# Fitting a nanobody to a tick lipocalin

How does a binder grip a surface where greasy patches sit right beside charges? This site on a lipocalin from Rhipicephalinae ticks mixes isoleucine, valine and leucine with lysine, arginine and glutamate, spread over strands and loops. Covering its nonpolar parts risks cutting a charged neighbor off from water.

The binder is a nanobody, and each design alters the best version so far, called the template. All structures and effects on binding described here come from computer prediction, with none measured in a laboratory.

Target sequence: MLPKVAFKVLLYVGCFTVLKGNCLSCGRRAYSIKKFFSTTEPIWTYTTSGRTNIRCLVDQVNVMEKSSVIFTRSCYNRQYKVARIFHGTFDHFRKKHMDVKPEGRGIKFQEDLLYISEDNSCAVILVTTKVCAKRLTYDLRIRNSHIKHRPHPKCVHEYEKYERYGKVLYDPSCQNILARKGMARLYEPENSRCQNRTN

Starting nanobody: QVQLVESGGGLVQPGGSLRLSCAASGSTGSILAMGWYRQAPGEQRESVASMLINGLTAYADSVKGRFTISRDNAKNTVALQMNSLKPEDTAVYYCHAFVRRPRGVRDYWGQGTQVTVSS

Predicted structure:
């Protein structure tokens, strides 16, 4: 039986030598989708792998809570402003994961953080929907303060690991969608056009 | 809790008008959006019009230019002015509220009011 002192010293030394290096590296930058949404800035979807005719896709956080977020998602579909309110629920264990429910009846989907920049200004997001079949879309999202310049090079590099020919949805005229007044159409996810939901 | 009571449905001829009203009571300060859904027999309930917390209004393509949603803050009511009604607008119309709760969000629905557009 090891002496209590020798056992405690052995455990401490082992943890200090191995865990100090690994724990510091592992815990230095934890990826959290909540961290990306924890902002008062508009969040633009700069590029998407989804096939779409929309422009100026933007999220604006209305309420941030400990385990959830309420946000308005807006875009232009052709010439019409489209908007809807969503509730995102953060997973306790999977810090990169968010379940998203629209107001009322509509398509639920999931968003997963694949990358976030050190300053939290941009992120690569996987969007998963299961209306007819499981569908995956890769988005490059950028906070408004960083949208007027070139996207952060590392964020672009991380996005290109998943999609090289994404459609750019943002241009400077998109800032006009942020005006509070106006009439919009109801936002519907791209997958609402599947066979089981075409009506 | 939020309670929603609709009124103003009925029978109208094609091309006519109706005004639906929905009175909200209870914890109305937590309402993030209010609006209208409709359901025709054998169909799924579909969104028609919504008014979001920031005053932005949203409409289904099928009612664009014909329907107008408005809010009376003094009475905690939302109204749907329905003009140029068509037989395709025949449905049960449901008031809807999207409400923030201490533990998430909840959808509240009225009992529905029948709108029938027929000769």
């Amino acid at each position: 039986m090891l002496p209590k002192v020798a056992f405690k010293v052995l455990l401490y030394v082992g943890c200090f030598t191995v865990l100090k290096g690994n724990c510091l590296s592992c815990g230095r930058r934890a990826y959290s989708i909540k961290k990306f949404f924890s902002t008062t800035e508009p969040i633009w979807t700069y590029t998407t792998s989804g096939r779409t005719n929309i422009r100026c896709l933007v999220d604006q956080v209305n309420v941030m809570e400990k385990s959830s977020v309420i946000f308005t998602r807006s875009c232009y579909n052709r010439q019409y402003k489209v908007a809807r309110i969503f509730h995102g629920t953060f997973d306790h264990f999977r810090k990169k994961h968010m379940d998203v429910k629209p107001e009322g009846r509509g398509i639920k989907f999931q968003e997963d953080l694949l990358y976030i920049s050190e300053d939290n200004s941009c992120a690569v997001i996987l969007v998963t929907t299961k209306v007819c079949a499981k569908r995956l879309t890769y988005d490059l999202r950028i906070r408004n303060s960083h949208i007027k310049h070139r996207p952060h090079p590392k964020c672009v590099h991380e996005y290109e690991k998943y999609e090289r020919y994404g459609k750019v949805l943002y241009d400077p005229s998109c800032q006009n969608i942020l005006a509070r007044k106006g009439m919009a159409r109801l936002y519907e996810p791209e997958n609402s056009r599947c066979q089981n939901r075409t009506n | 809790q939020v309670q929603l009571v609709e009124s103003g449905g009925g029978l109208v001829q094609p091309g006519g008008s109706l005004r639906l009203s929905c009175a909200a009571s209870g914890s109305t300060g937590s309402i993030l959006a209010m609006g209208w859904y409709r359901q025709a027999p054998g169909e799924q309930r579909e969104s028609v019009a919504s008014m979001l917390i920031n005053g932005l209004t949203a409409y289904a393509d099928s009612v664009k230019g014909r329907f107008t949603i408005s809010r009376d803050n003094a009475k905690n009511t939302v109204a749907l002015q329905m003009n140029s009604l068509k037989p395709e607008d025949t449905a049960v119309y449901y008031c809807h509220a999207f409400v923030r709760r201490p533990r998430g969000v909840r959808d509240y629905w009225g009992q529905g009011t029948q709108v029938t557009v027929s000769s």

Residues are numbered sequentially along each chain, without an antibody numbering scheme.

## 1. Leu56 to Tyr

Changing Leu56 to Tyr in CDR2 is expected to reduce affinity. The leucine rests against target Lys81 and Ala184. Tyrosine gives up Ala184, reaches Ala83 and Lys181, and hydrogen bonds to Lys81 and the Ile177 backbone. These extra contacts leave the setback unexplained, and leucine stays.

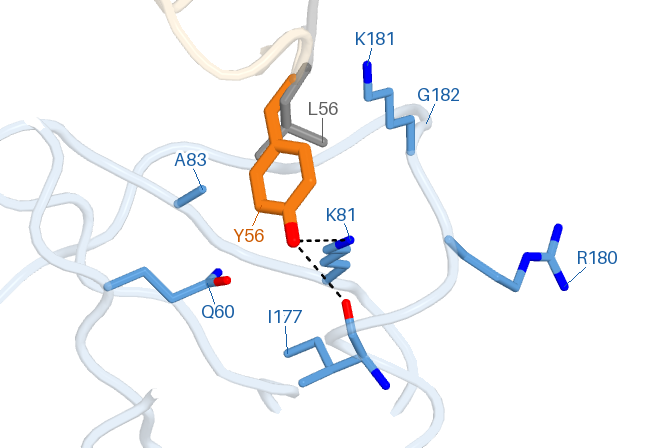
Leu56 to Tyr near Lys81, Ala83 and Lys181, with the old side chain gray, the new one orange and target residues blue. In every panel, a dashed line is a polar contact in that particular model; only those that persist from model to model count as bonds in the text.

## 2. Asp107 to Thr

With Asp107 changed to Thr in CDR3, the modelled interface deteriorates sharply. Aspartate forms a salt bridge with target Lys101 and a hydrogen bond to the Gly104 backbone. The threonine design has no reliable placement, plausibly because a neutral side chain cannot replace that charge pair. Aspartate remains.

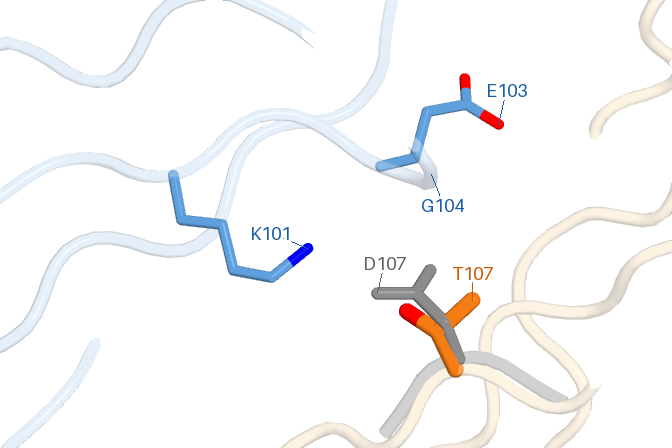
Asp107 to Thr, overlaid on the template's pose, beside target Lys101 and Gly104.

## 3. Leu32 to Ile

Swapping Leu32 for Ile in CDR1 leaves predicted affinity about level. Both lie against target Ile70, which appears to accept either nonpolar shape. A few contacts shift elsewhere, and the template keeps leucine.

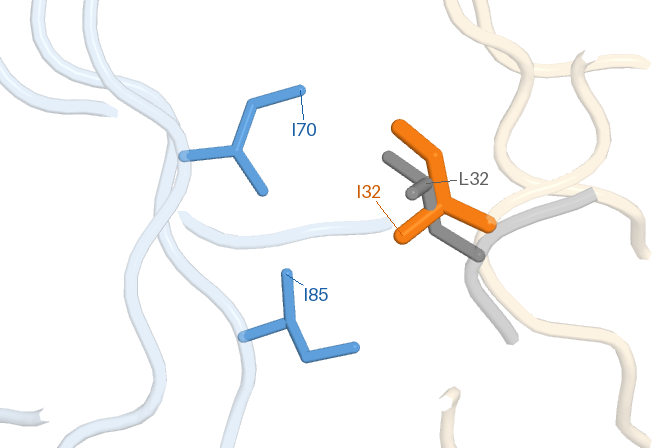
Leu32 to Ile beside target Ile70 and Ile85.

## 4. Ile53 to Glu

Ile53 to Glu, in CDR2, is expected to give a weaker binder. Isoleucine only grazes target Asn62 and Ile85, and the glutamate design's position is uncertain. A charge may be unwelcome at this partly nonpolar edge, so the change is dropped.

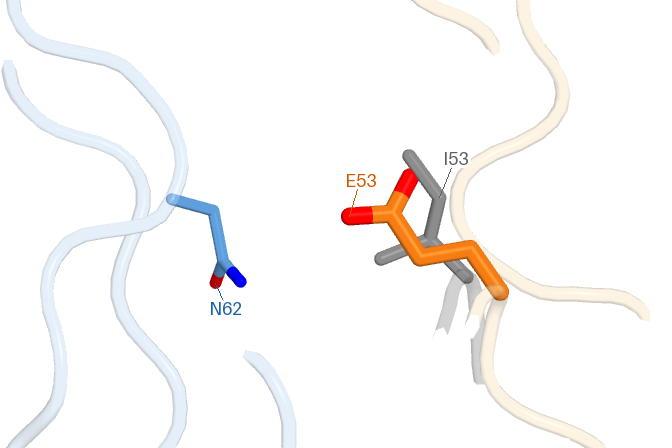
Ile53 to Glu near target Asn62.

## 5. Ile53 to Leu and Asn54 to Tyr

Pairing Ile53 to Leu with Asn54 to Tyr makes little difference to the modelled interface. Leucine sits more snugly against target Asn62 and Ile85, while tyrosine reaches Arg180 from a position that had no steady partner. Binder Leu56 and Arg100 each lose a contact, perhaps offsetting those gains. Neither change is kept.

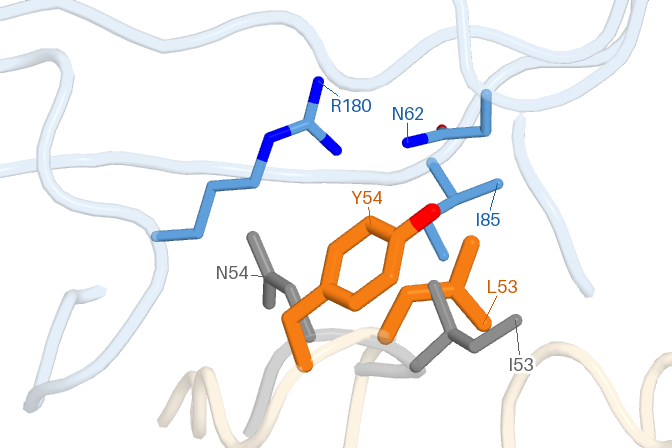
Ile53 to Leu and Asn54 to Tyr with target Asn62, Ile85 and Arg180.

## 6. Asp107 to Asn

Replacing Asp107 with Asn is expected to reduce affinity severely, and no dependable pose emerges. Asparagine has nearly the shape of aspartate and can still hydrogen bond, which points to the charge facing target Lys101 as the missing ingredient. The template is unchanged.

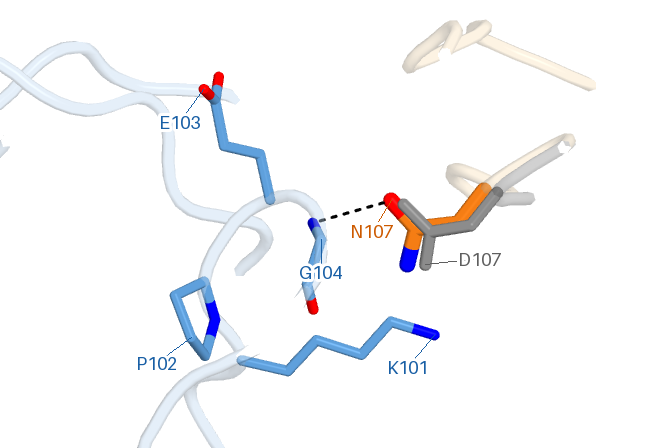
Asp107 to Asn near target Lys101 and Gly104.

## 7. Ser50 to Lys

Ser50 to Lys, in CDR2, is expected to bind about as well as the template. Serine's hydrogen bond to target Glu103 becomes a salt bridge, and lysine also touches Leu186. However, its positive charge lands near target Arg84, so attraction and repulsion may cancel. Serine stays.

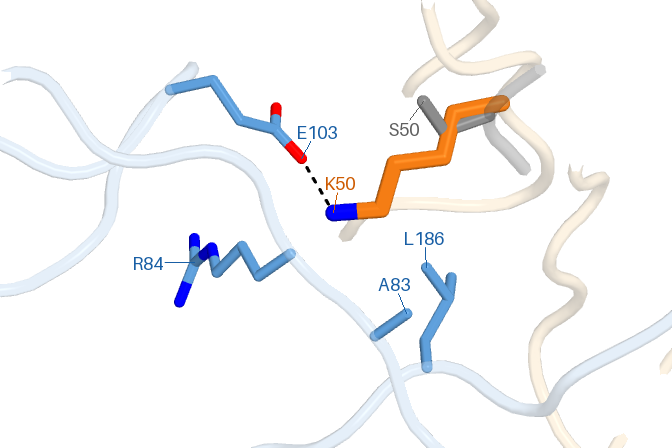
Ser50 to Lys among target Arg84, Glu103 and Leu186.

## 8. Leu52 to Tyr

When Leu52 in CDR2 becomes Tyr, the modelled interface improves greatly. Leucine touches only target Ile85. Tyrosine keeps that contact, extends across Arg84 and Glu103, and hydrogen bonds to Glu103. Binder Tyr37, in the framework, also gains hydrogen bonds to that glutamate.

A ring tipped with a hydroxyl seems well suited to this spot, covering nonpolar surface while giving the neighboring charge a partner. This design becomes the template.

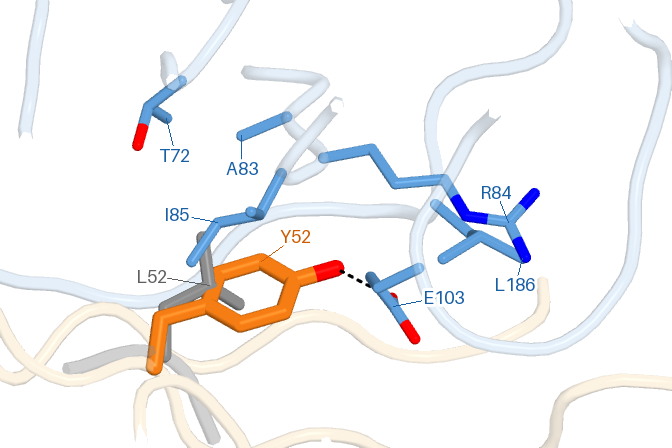
Leu52 to Tyr with target Arg84, Ile85 and Glu103.

## 9. Arg100 to Tyr

Predicted affinity hardly moves when Arg100 in CDR3 changes to Tyr. Both residues contact target Val63, and the salt bridge with Glu65 gives way to a hydrogen bond and packing. That charge pair looks replaceable, but without a gain the template retains arginine.

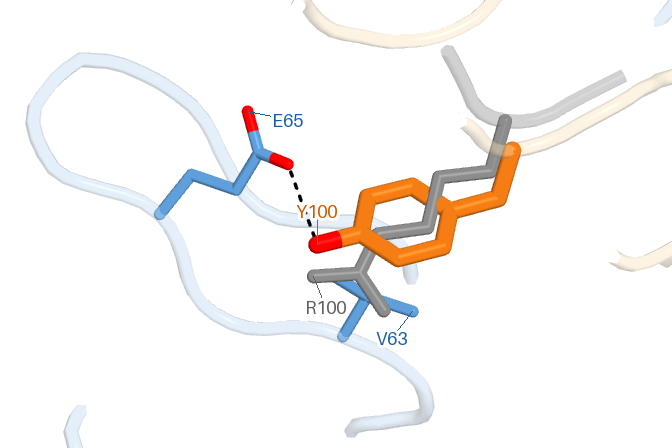
Arg100 to Tyr beside target Val63 and Glu65.

## 10. Arg103 to Gly

Changing the binder's Arg103 to Gly in CDR3 is expected to enhance affinity. Neither residue has a steady target contact, although binder Phe98 now packs against target His87. The effect may be indirect, with glycine letting the loop settle differently or removing a positive charge from the approach to an arginine-rich site. Glycine joins Tyr52 in the template.

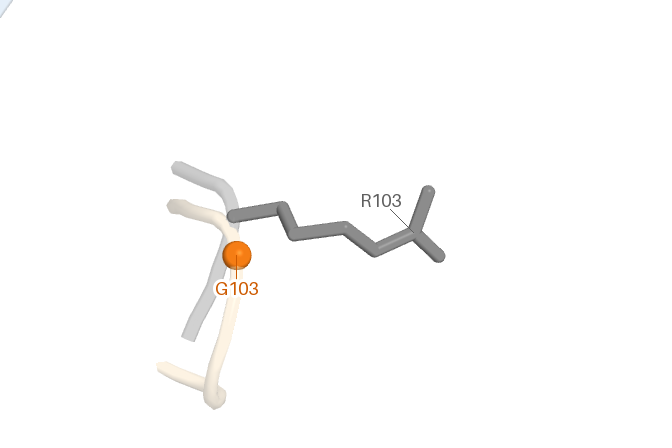
Binder Arg103 to Gly, with no target residue close enough to draw.

## 11. Tyr59 to Phe

Tyr59 to Phe, in CDR2, leaves the modelled interface essentially as it was. Both rings lie on target Met183, and both residues make backbone-to-backbone hydrogen bonds with Ala184 and Leu186. The hydroxyl appears dispensable, though the template keeps it.

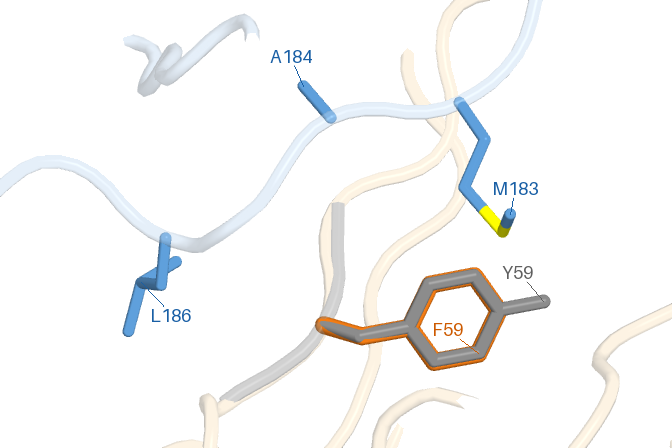
Tyr59 to Phe alongside target Met183, Ala184 and Leu186.

## 12. Asp107 to Glu

Lengthening Asp107 to Glu is expected to make a much weaker binder, with no trustworthy placement. The negative charge survives, so charge alone is insufficient. Aspartate's shorter reach probably lets it meet target Lys101 and the Gly104 backbone at once, and it stays.

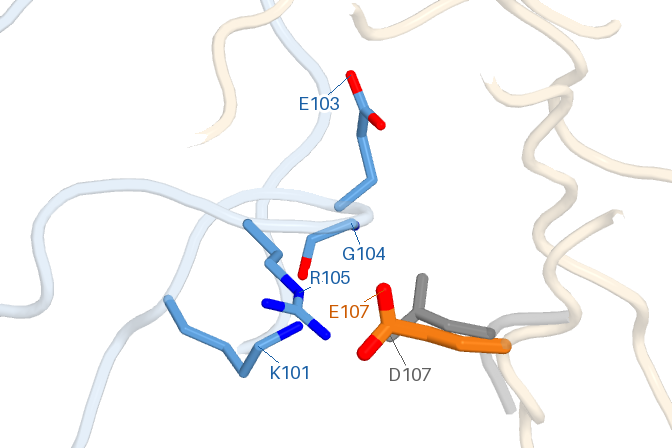
Asp107 to Glu, overlaid on the template's pose, near target Lys101 and Gly104.

## 13. Ser50 to Asp and Tyr59 to Trp

Combining Ser50 to Asp with Tyr59 to Trp makes the modelled interface deteriorate badly, leaving the pose unresolved. In this template, serine just brushes target Glu103, which could repel an aspartate. Tryptophan might instead disturb the backbone pairing beside target Met183. The two effects cannot be separated, and both changes are discarded.

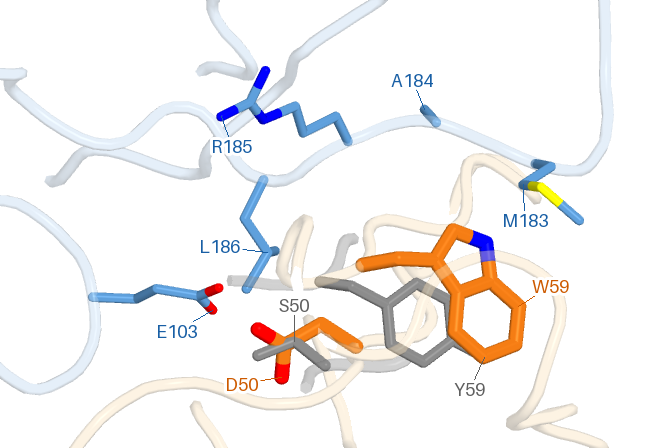
Ser50 to Asp and Tyr59 to Trp with target Glu103, Met183 and Leu186.

## 14. Ser50 to Trp

Ser50 to Trp is expected to reduce affinity drastically. Serine's light touch on target Glu103 gives way to a design that cannot be placed with confidence. Flexible lysine was tolerated on the earlier template, so the trouble may be rigid bulk in a confined space. Serine remains.

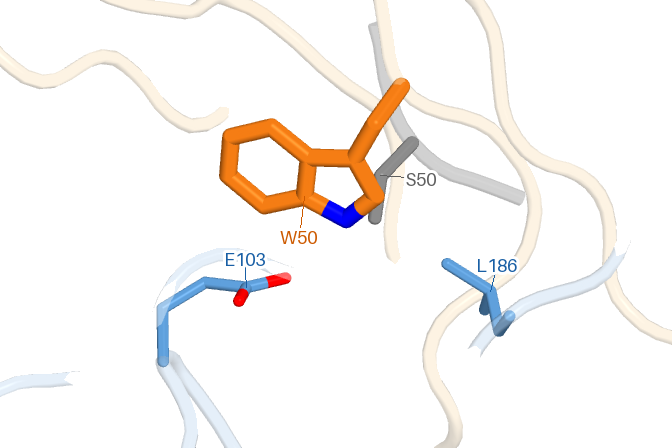
Ser50 to Trp near target Glu103 and Leu186.

## 15. Val105 to Asn and Asp107 to Thr

Together, Val105 to Asn and Asp107 to Thr in CDR3 give a far weaker predicted binder with no settled pose. The binder's valine had packed against target Ile70 and His87. Threonine alone was very damaging in design 2, so it could account for this result, and asparagine's own effect is unknown. Neither is carried forward.

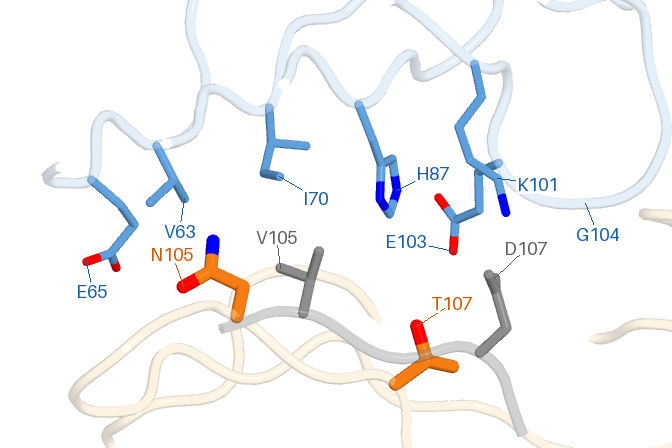
Val105 to Asn and Asp107 to Thr with target Ile70, His87, Lys101 and Gly104.

## 16. Leu32 to Asn

The modelled interface deteriorates steeply on changing Leu32 to Asn. Leucine's packing against target Ile70 dwindles to glancing contacts with Val63, Ile70 and Ile85. Since isoleucine was tolerated, this greasy patch probably needs a nonpolar partner. Leucine stays.

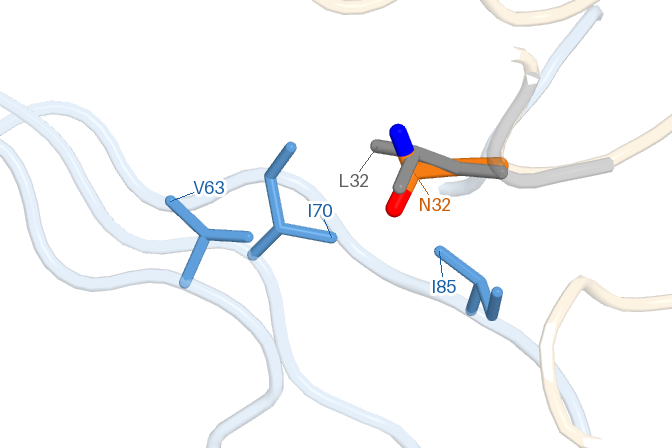
Leu32 to Asn facing target Val63, Ile70 and Ile85.

## 17. Thr57 to Leu and Ala58 to Val

Thr57 to Leu and Ala58 to Val, both in CDR2, are together expected to yield a stronger binder. Position 57 keeps its backbone pairing with target Gly182 and Ala184 but loses threonine's additional hydrogen bond to Gly182. Position 58 still touches target Leu186.

Valine may cover that leucine more fully or favor an extended backbone, but the contacts show no clear cause, and neither change can be credited alone. Both enter the template.

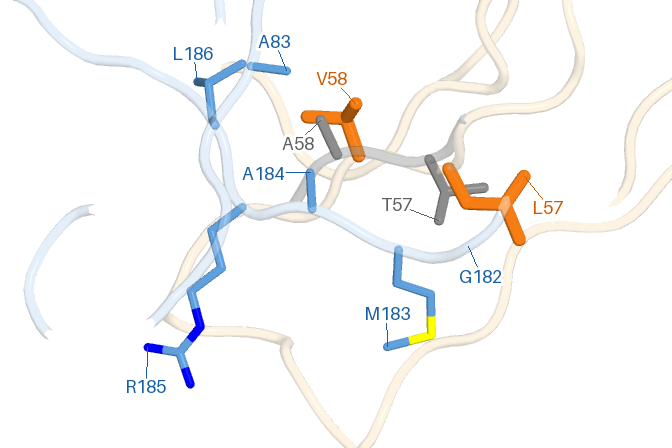
Thr57 to Leu and Ala58 to Val along target Gly182, Ala184 and Leu186.

## 18. Gly55 to Asn

Gly55 to Asn, in CDR2, has no appreciable effect on predicted affinity. Glycine skims target Arg180 and Gly182, and asparagine skims only Gly182. The position seems peripheral, and glycine is retained.

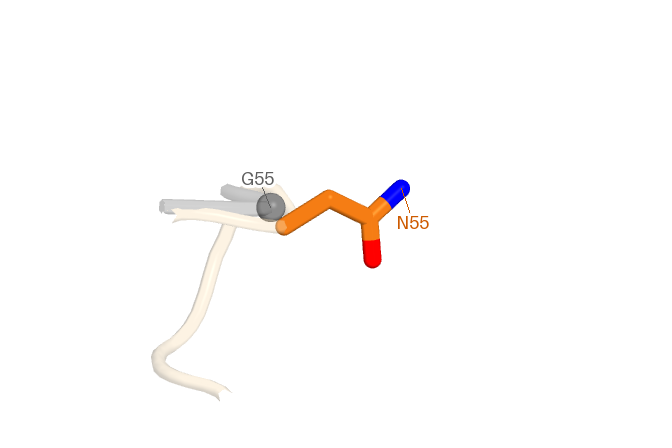
Gly55 to Asn, with no target residue close enough to draw.

## What this target wants from a binder

The best design is number 17, carrying Leu52 to Tyr, Thr57 to Leu, Ala58 to Val and Arg103 to Gly. Its interface is confidently modelled, and it is expected to bind much more strongly than the starting nanobody.

Final nanobody: QVQLVESGGGLVQPGGSLRLSCAASGSTGSILAMGWYRQAPGEQRESVASMYINGLLVYADSVKGRFTISRDNAKNTVALQMNSLKPEDTAVYYCHAFVRRPGGVRDYWGQGTQVTVSS

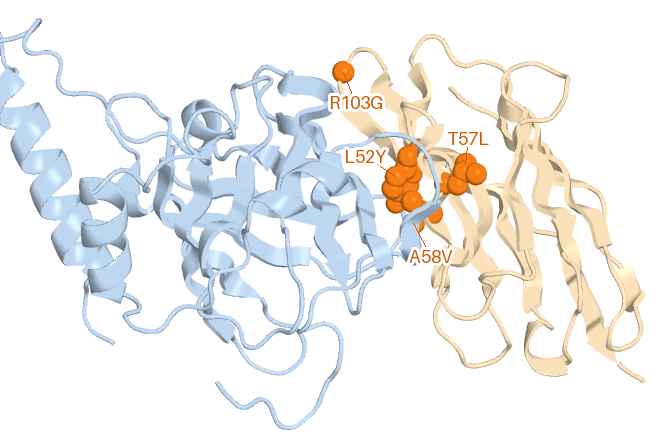
The final complex, with the target pale blue, the binder pale orange and side chains that differ from the start as orange spheres.

The predictions favor aspartate at binder position 107, where both charge and length seem matched to target Lys101 and Gly104. They favor tyrosine at 52, covering target Ile85 and sharing Glu103 with binder Tyr37, and leucine or isoleucine at 32 against target Ile70.

Binder residues 57 and 59 pair through their backbones with the target stretch from Gly182 to Leu186. Here the models prefer Leu57 and Val58 together and accept tyrosine or phenylalanine at 59. In CDR3, they prefer glycine to arginine at 103, with Phe98 covering target Ile70, Ile85 and His87.

The predictions argue against threonine, asparagine or glutamate at binder position 107, asparagine at 32, tryptophan at 50, glutamate at 53 and tyrosine at 56. Extra contacts alone do not reliably help, and the largest predicted gain comes from a side chain that serves a nonpolar patch and its charged neighbor together.